The target was a PIN domain-containing protein from Archaea.

Target sequence: MSVIGLDTCSIIDIFRGDKSIKKFLINNNEVLSATILSYLELQFGINPDDKDHKEEQKYYDNFFSEILHFRLTDKACKKTSEIHWKLRKKGRKIDQFDCTIAGIFLSNGVNKILTRNTKHFERIDKIRVIRY

Starting minibinder: SEALEKLKELVEVDAEEITKEELLEYISYFLEAAEEEGLDIEKAEKAAKKFEEELKEVKSQSEISFVFARFIFAVSQFFAQREKLKERKKEEKQ

The predicted pose of the binder on its target:
Amino acid sequence: MSVIGLDTCSIIDIFRGDKSIKKFLINNNEVLSATILSYLELQFGINPDDKDHKEEQKYYDNFFSEILHFRLTDKACKKTSEIHWKLRKKGRKIDQFDCTIAGIFLSNGVNKILTRNTKHFERIDKIRVIRY
Amino acid sequence: SEALEKLKELVEVDAEEITKEELLEYISYFLEAAEEEGLDIEKAEKAAKKFEEELKEVKSQSEISFVFARFIFAVSQFFAQREKLKERKKEEKQ
């Protein structure tokens, strides 16, 4: 059984009730996963002093407690470096968060990423991008 | 099954308009579908109870929408379990 990785935008779209990702989810037969880096990205939208954000924080925490998600390990860091330098050899650069998300997934044997932003990941060797 | 067809309606349901009552009905269809498909009903009942209890505490449409999103995700992952079960049964018959 293969595993599909969610990027941050696909997680946001799940919580927004996006029709395209709902259609994917209802028809999907594979395990979905996330990374701790998407959790970190979501935290940038959370002001801990804002009462409304406390409620939002609770629902993100519940979601991450329910989904398989990977941490930023030494192995993931090394994989991220490999991705970064392979892209640099081709004269290319991607966002550091996206590069790290891919590194985490690849270090855990996850090579499929579900994203709206296909251009963020399509240039990474061994990644298969799934659009919704 | 009719329960599975009801769950497919979730694609068209507007998260900003769904009521607690409607979401509770879909949770009921989820349990019915899990039983009909021969899946882990104890796990499905645990998930359903968690969502039902959360819905008792929600106070806004935004909170209902968050529970709705997590419910759709749970349905998706439960169907992934179904495909794993089918693969195991096929291997056992070979």
């Amino acid at each position: 059984m293969s595993v599909i990785g969610l990027d941050t935008c696909s997680i946001i779209d799940i919580f927004r009730g996006d029709k395209s990702i709902k259609k994917f989810l209802i028809n999907n037969n594979e395990v979905l996963s996330a990374t701790i880096l998407s959790y970190l990205e979501l935290q940038f939208g959370i002001n801990p002093d804002d009462k409304d954000h406390k409620e939002e924080q609770k629902y993100y925490d519940n979601f991450f407690s329910e989904i398989l998600h990977f941490r930023l390990t030494d192995k993931a860091c090394k994989k991220t470096s490999e991705i970064h330098w392979k892209l640099r050899k081709k004269g290319r650069k991607i966002d550091q968060f996206d590069c790290t998300i891919a590194g985490i997934f690849l270090s855990n044997g996850v090579n499929k990423i579900l994203t709206r932003n296909t251009k963020h990941f399509e240039r990474i060797d061994k990644i298969r991008v799934i659009r919704y | 099954s009719e329960a599975l067809e009801k769950l497919k309606e979730l694609v068209e349901v507007d998260a900003e308009e769904i009521t607690k009552e409607e979401l509770l009905e879909y949770i009921s269809y989820f349990l019915e579908a899990a039983e009909e498909e021969g899946l882990d009903i104890e796990k499905a009942e645990k998930a359903a109870k968690k969502f039902e209890e959360e819905l008792k505490e929600v106070k806004s449409q935004s909170e209902i929408s968050f529970v709705f999103a997590r419910f759709i995700f749970a349905v998706s992952q439960f169907f992934a379990q179904r495909e794993k079960l089918k693969e195991r049964k096929k291997e056992e018959k070979q």

All structures and changes in binding described here were computed, and none was measured.

The first trial made the binder edits E54R and E83I, and predicted affinity fell sharply. E54 had only grazed target Y59 and N62, whereas arginine formed a salt bridge with target E55 but also came near the like charge of K58. Isoleucine at 83 kept the contact with target N29. Farther off, binder A69 and R70 lost their contacts with target I14 and F15, respectively, which may have outweighed the new bridge.

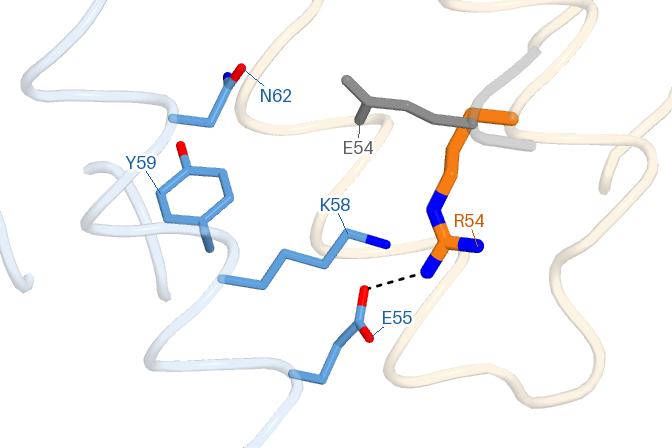
E54R beside target E55, K58, Y59 and N62, with the old side chain gray, the new one orange and target residues blue. Each close-up shows one of several predicted models, with close polar atoms joined by dashes; the text follows the consensus of the predictions, so the two can differ.

K50V with A69F was predicted to diminish binding greatly. Valine could not maintain the salt bridge from K50 to target E66. A69 had nestled against target I14 and F15, but the much larger phenylalanine left I14 and reached toward R16 and G17. Either the lost charge pair or crowding could have been responsible.

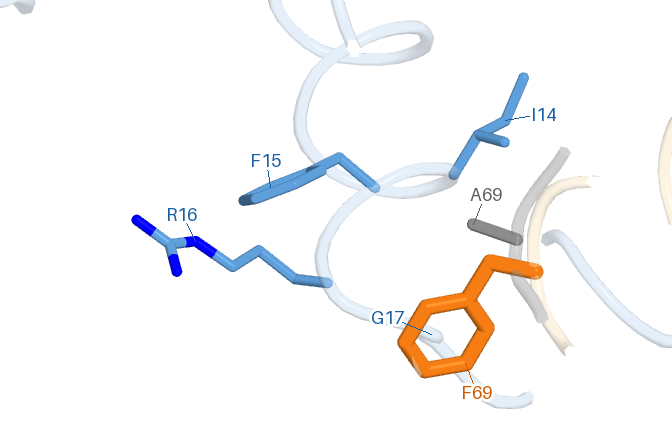
A69F with target I14, F15, R16 and G17.

With S76M and A80N, the modelled interaction got far weaker, and neither new residue could be placed reliably. S76 had hydrogen-bonded to the backbone of target L25, and A80 had rested against N29 and E30. Both were small residues close to the target, so their replacements may simply not have fitted.

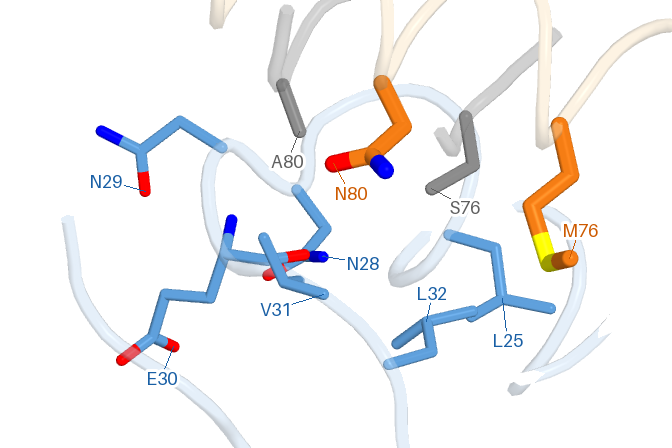
S76M and A80N with target L25 and N28 through L32.

The next pair, L10I and F66D, was expected to reduce affinity severely. Isoleucine still touched target I26 but lost the backbone hydrogen bond to K22. F66 had lain against target F15 and Y59, while aspartate gave up F15 and brought a negative charge close to E55, probably a poor exchange beside an aromatic patch.

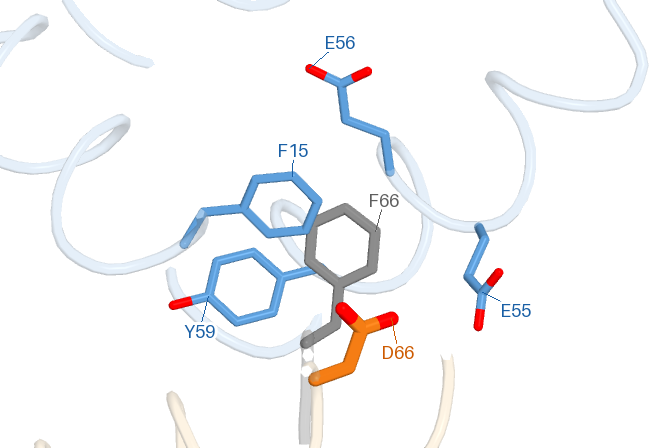
F66D with target F15, E55, E56 and Y59.

Combining K50R with S76M was predicted to be strongly deleterious. The model gave no dependable arrangement, so there were no new contacts to read. Arginine preserved the charge that had paired with target E66, which made the recurring S76M the likelier suspect, although it was not tested alone.

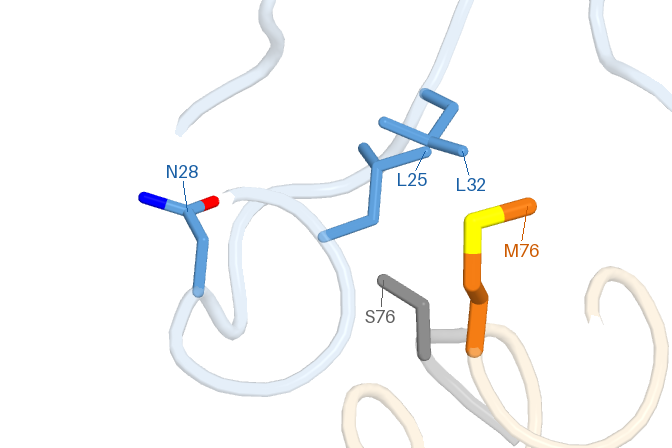
S76M with target L25, N28 and L32.

F68Y, R70Y and S76R together produced a large fall in predicted affinity. Binder Y68 gained a hydrogen bond to target K22, Y70 bonded to the backbone of Y59 and F63, and R76 to that of L25, N28 and E30. However, the salt bridge from R70 to target E66 vanished, and binder K8 and L10 came away from target I26. Accommodating the larger side chains may have cost more than their hydrogen bonds returned.

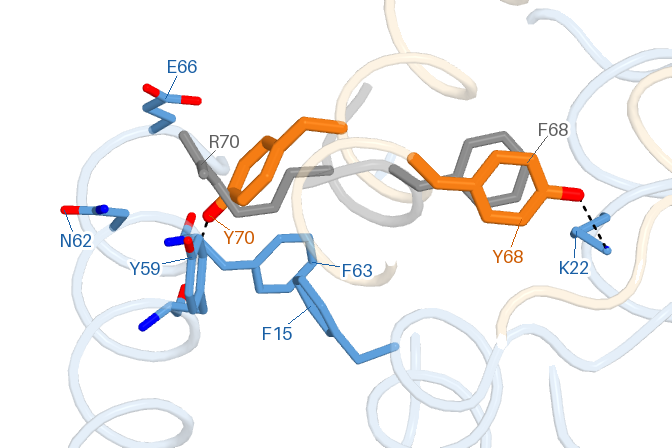
R70Y and F68Y with target F15, K22, Y59, N62, F63 and E66.

S62R, F66M and K84Q were predicted to boost binding, and this design became the baseline. S62 had made no lasting contact, but arginine reached the backbone of target F15 and formed a salt bridge with E56. Flexible methionine kept target F15 and Y59 while adding E56 and Y60, and Q84 traded target M1 for a faint touch on V31. Binder E63 also gained a salt bridge to target K58 and a hydrogen bond to Y59. The gain plausibly arose around 62 and 66, though no edit was isolated.

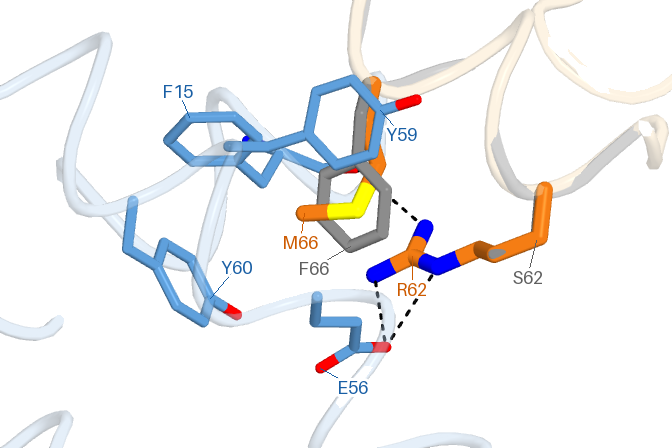
F66M and S62R with target F15, E56, Y59 and Y60.

On this new baseline, R70Y with Q77R made the modelled interaction much weaker. Tyrosine lost target F15 and the salt bridge to E66. R77 took up a bridge to E66, but abandoned the hydrogen bond that glutamine had made to the target L32 backbone. Binder K50 and E63 lost their salt bridges too, suggesting a wider disturbance.

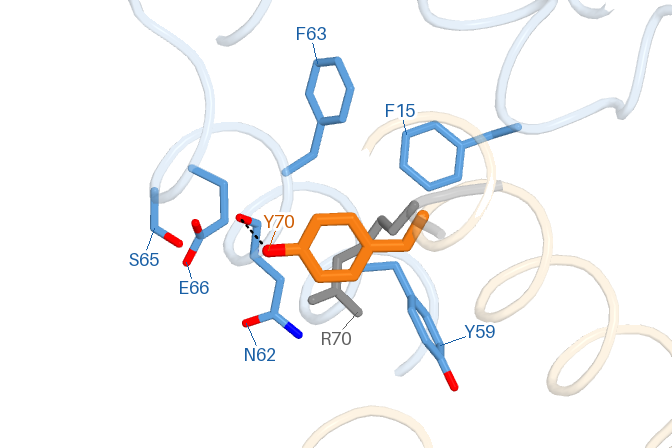
R70Y with target F15, Y59, N62, F63, S65 and E66.

Predicted affinity dropped steeply with A69F and F79I. This time F69 retained target I14 and F15 as it extended to R16 and G17, but binder R62 lost its bridge to target E56. I79 only brushed target I26, where phenylalanine had made firm contact. A ring at 69 may have pushed neighbouring residues out of position.

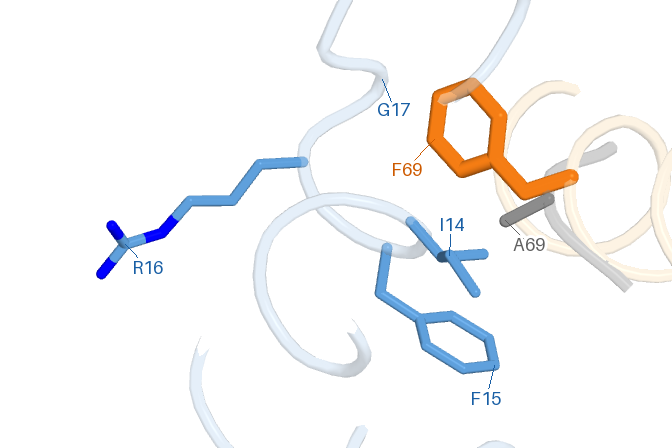
A69F with target I14, F15, R16 and G17.

The trial of E54D, S76Y and F79W was expected to reduce affinity greatly, and it left the positions of all three uncertain. E54 had been marginal to the interface, and F79 had leaned on target I26. S76 had been hydrogen-bonding to target L25 and N28, in a space probably too tight for tyrosine.

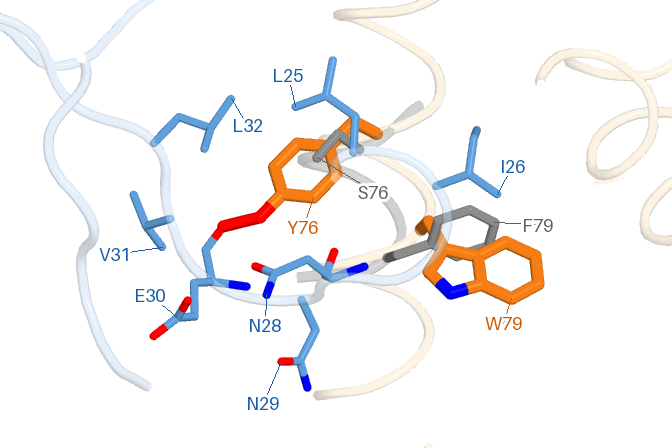
S76Y and F79W with target L25, I26 and N28 through L32.

A15P, R62S and F79S were predicted to be neutral as a set. Proline settled against target G17, while the serines gave up the bonds from R62 to target F15 and E56 and most of the contact from F79 to I26. Binder I72 picked up I26, perhaps compensating. Neither R62 nor F79 appeared indispensable, and the baseline was kept.

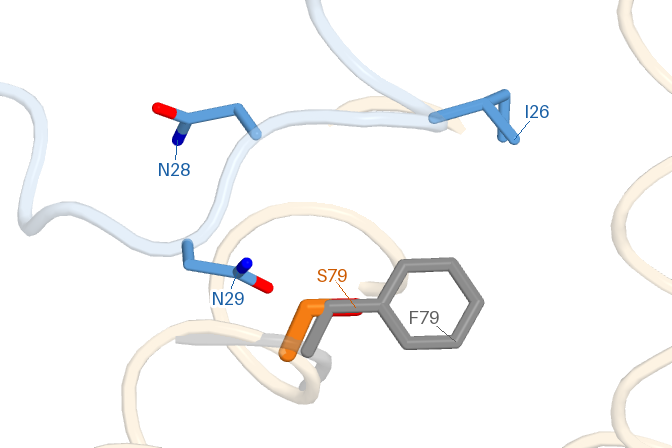
F79S with target I26, N28 and N29.

E12N with Q81Y left predicted affinity about where it was. Asparagine replaced the salt bridge to target K19 with a hydrogen bond, and position 81 stayed clear of the target. A neutral polar partner seemed sufficient for K19.

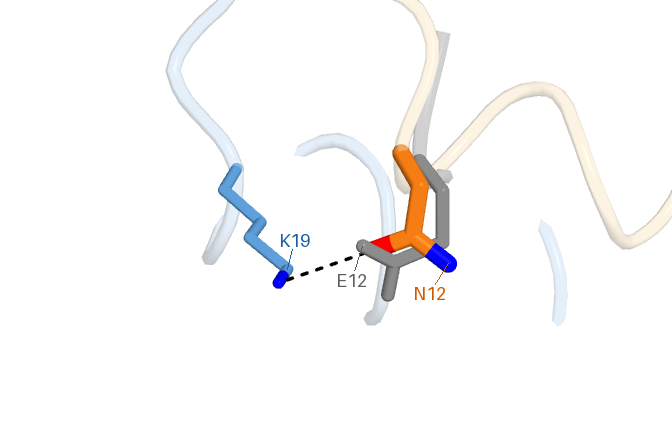
E12N with target K19.

The modelled interaction was essentially unchanged by M66F and Q84M. Phenylalanine kept target F15, E56 and Y59 but lost Y60, while M84 lay against target M1 and V31. Unless the edits offset each other, either hydrophobic residue could serve at 66.

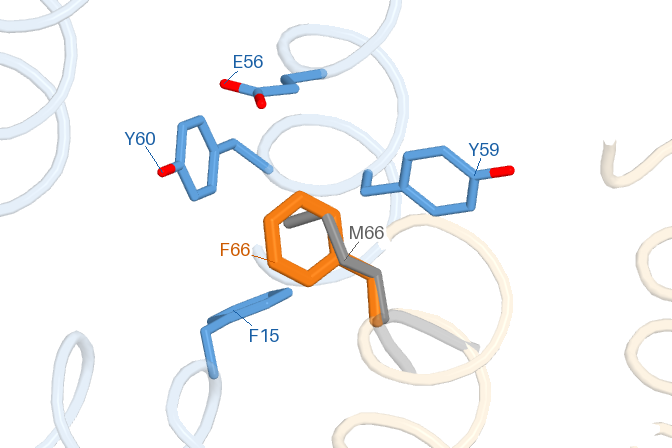
M66F with target F15, E56, Y59 and Y60.

V11I, R70K and Q77N were predicted to diminish binding. Isoleucine reproduced the contacts of valine, pointing suspicion at the other edits. K70 hydrogen-bonded to target N62 but lost F63 and the bridge to E66, and the shorter N77 no longer bonded to the target L32 backbone. Keeping the same charge or amide did not preserve the geometry.

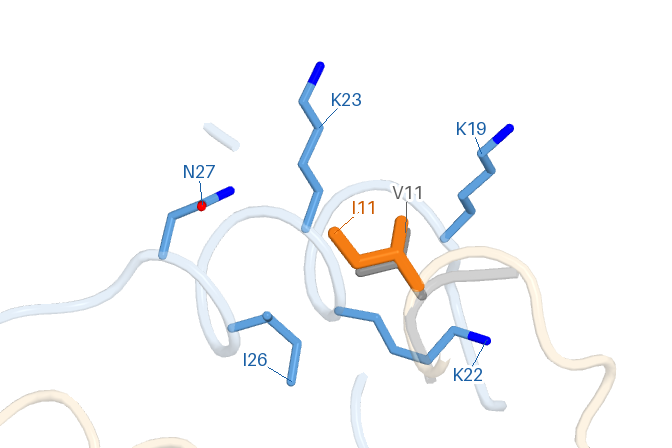
V11I with target K19, K22, K23, I26 and N27.

Predicted affinity fell with L10K, E63D and E83P, as none of the new residues held a stable contact. L10 had engaged target K22 and I26, E63 had bonded to K58 and Y59, and E83 had touched N29. Aspartate may have been too short, lysine ill-suited to a nonpolar contact, and proline disruptive within a helix.

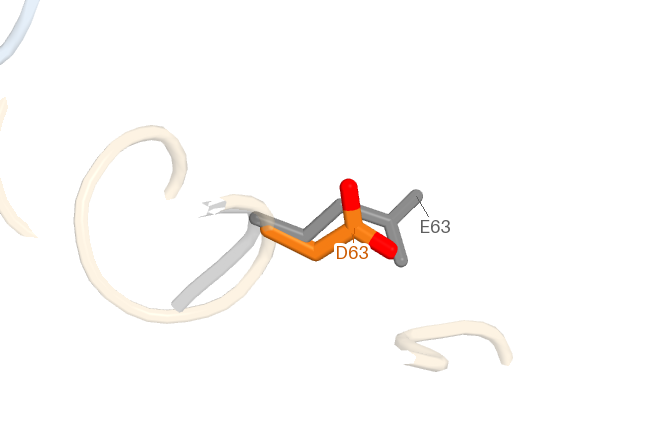
E63D with the old binder laid onto the new pose and no target residue near enough to draw.

V11Q and F51Y were expected to enhance affinity, and both were carried into the baseline. Glutamine kept the contacts of valine with target K23 and I26, gave up K19 and K22, and added a hydrogen bond to N27. Y51 just reached target E66, whereas phenylalanine had made no persistent contact. The bond to N27 was an attractive explanation, but the edits were not separated.

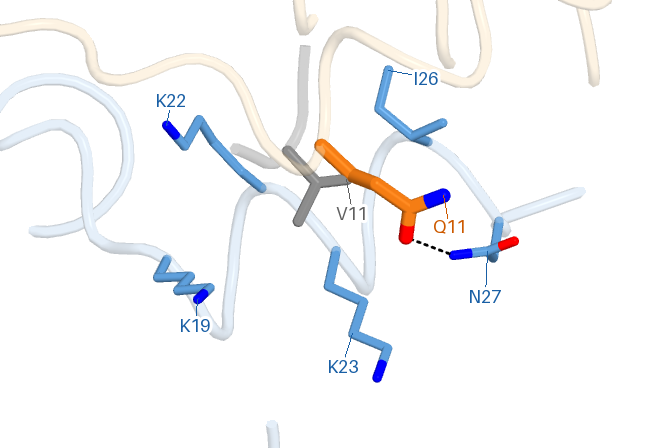
V11Q with target K19, K22, K23, I26 and N27.

M66Y, A69I and A80M were predicted to be highly deleterious. Y66 lost target E56 and Y60 and moved toward E55, I69 lost F15, and M80 touched the same residues as alanine. Binder R62 also let go of target F15 and E56. As with phenylalanine, added bulk at 69 may have displaced the helix.

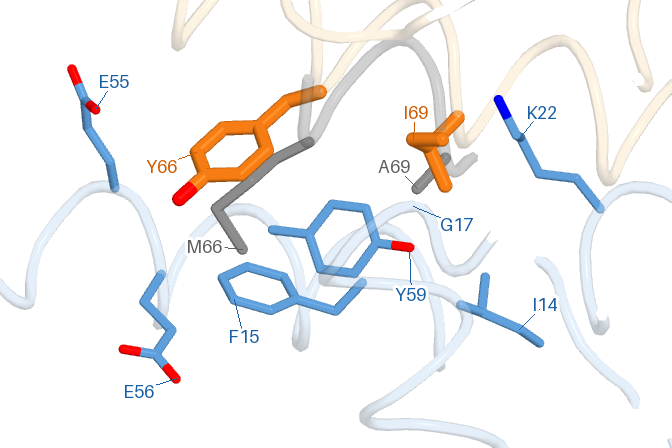
M66Y and A69I with target I14, F15, G17, K22, E55, E56 and Y59.

After L7E and A80S, the modelled interaction got much weaker. Position 7 still only skimmed target I26, and serine kept the contacts of alanine with N29, E30 and V31. Elsewhere, binder Q11 and E12 lost their bonds to target N27 and K19. The contacts at the edited positions did not explain so large a fall.

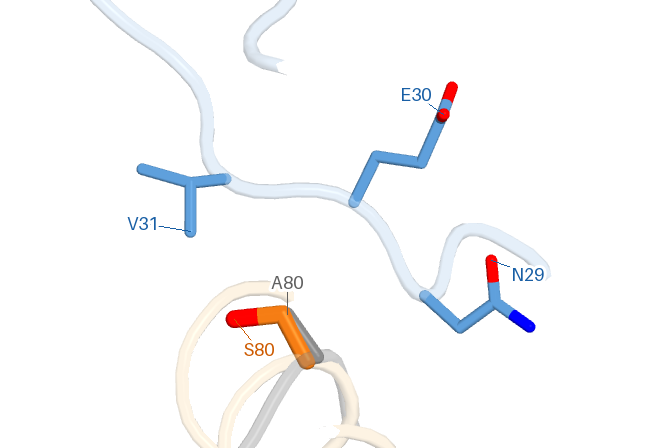
A80S with target N29, E30 and V31.

R70L with E83K was predicted to have little net effect on binding. Leucine gave up the bridge to target E66 but kept F15, N62 and F63, and K83 still touched N29. This suggested that a well-fitting aliphatic chain mattered more at 70 than charge did, since lysine had lost F63 and tyrosine had accompanied wider rearrangements.

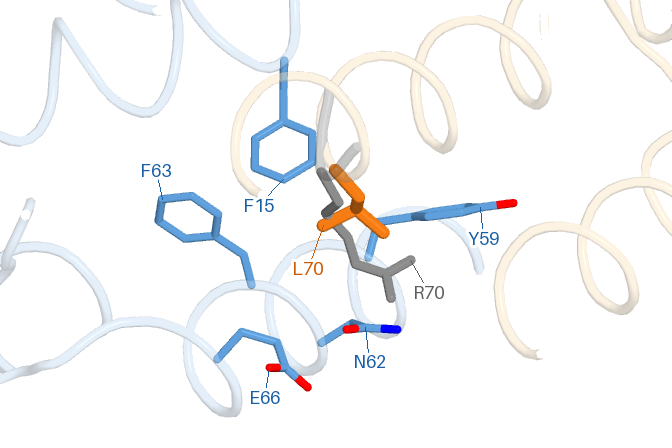
R70L with target F15, Y59, N62, F63 and E66.

The best design overall carried V11Q, F51Y, S62R, F66M and K84Q. Its interface was modelled with confidence, and its predicted affinity was higher than that of the starting binder.

Final sequence: SEALEKLKELQEVDAEEITKEELLEYISYFLEAAEEEGLDIEKAEKAAKKYEEELKEVKSQREISMVFARFIFAVSQFFAQREQLKERKKEEKQ

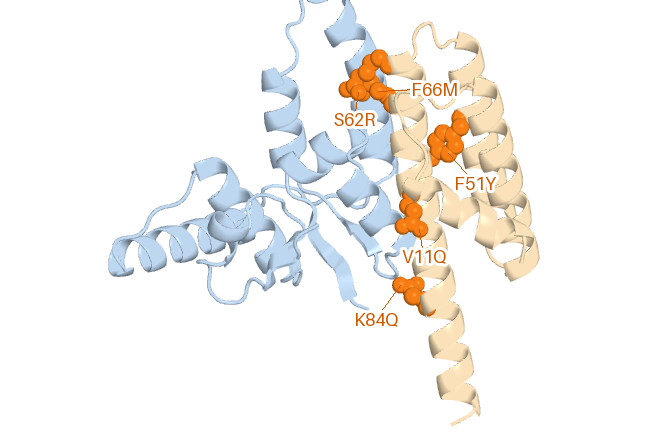
The final complex, with the target pale blue, the binder pale orange and side chains that differ from the start as orange spheres.

For this target, the predictions favored a closely fitted fourth helix with a largely nonpolar face. On the binder, that meant methionine or phenylalanine at 66 against target F15 and Y59, arginine or leucine at 70 against F15 and F63, and the never-edited I72 and F73 against L25, I26, L32, F63 and I67. Between the larger residues they favored A69, S76 and A80, since every trial replacing one of these fared much worse, although always alongside other edits.

Around this core, the favored binder residues were polar ones with enough reach: Q77 to the target L32 backbone, E63 to K58 and Y59, K50 to E66, and Q11 to N27, with L10 adding nonpolar contact to I26. R62 paired well with target E56 but seemed replaceable, and binder positions 12, 81 and 84 appeared tolerant. The predictions argued against bulk at 69, 76 or 80, even a small polar residue at 80, aspartate at 66, tyrosine at 66 or 70, and shorter side chains at 63 or 77. New hydrogen bonds and salt bridges appeared to offer little when they came at the expense of the existing fit.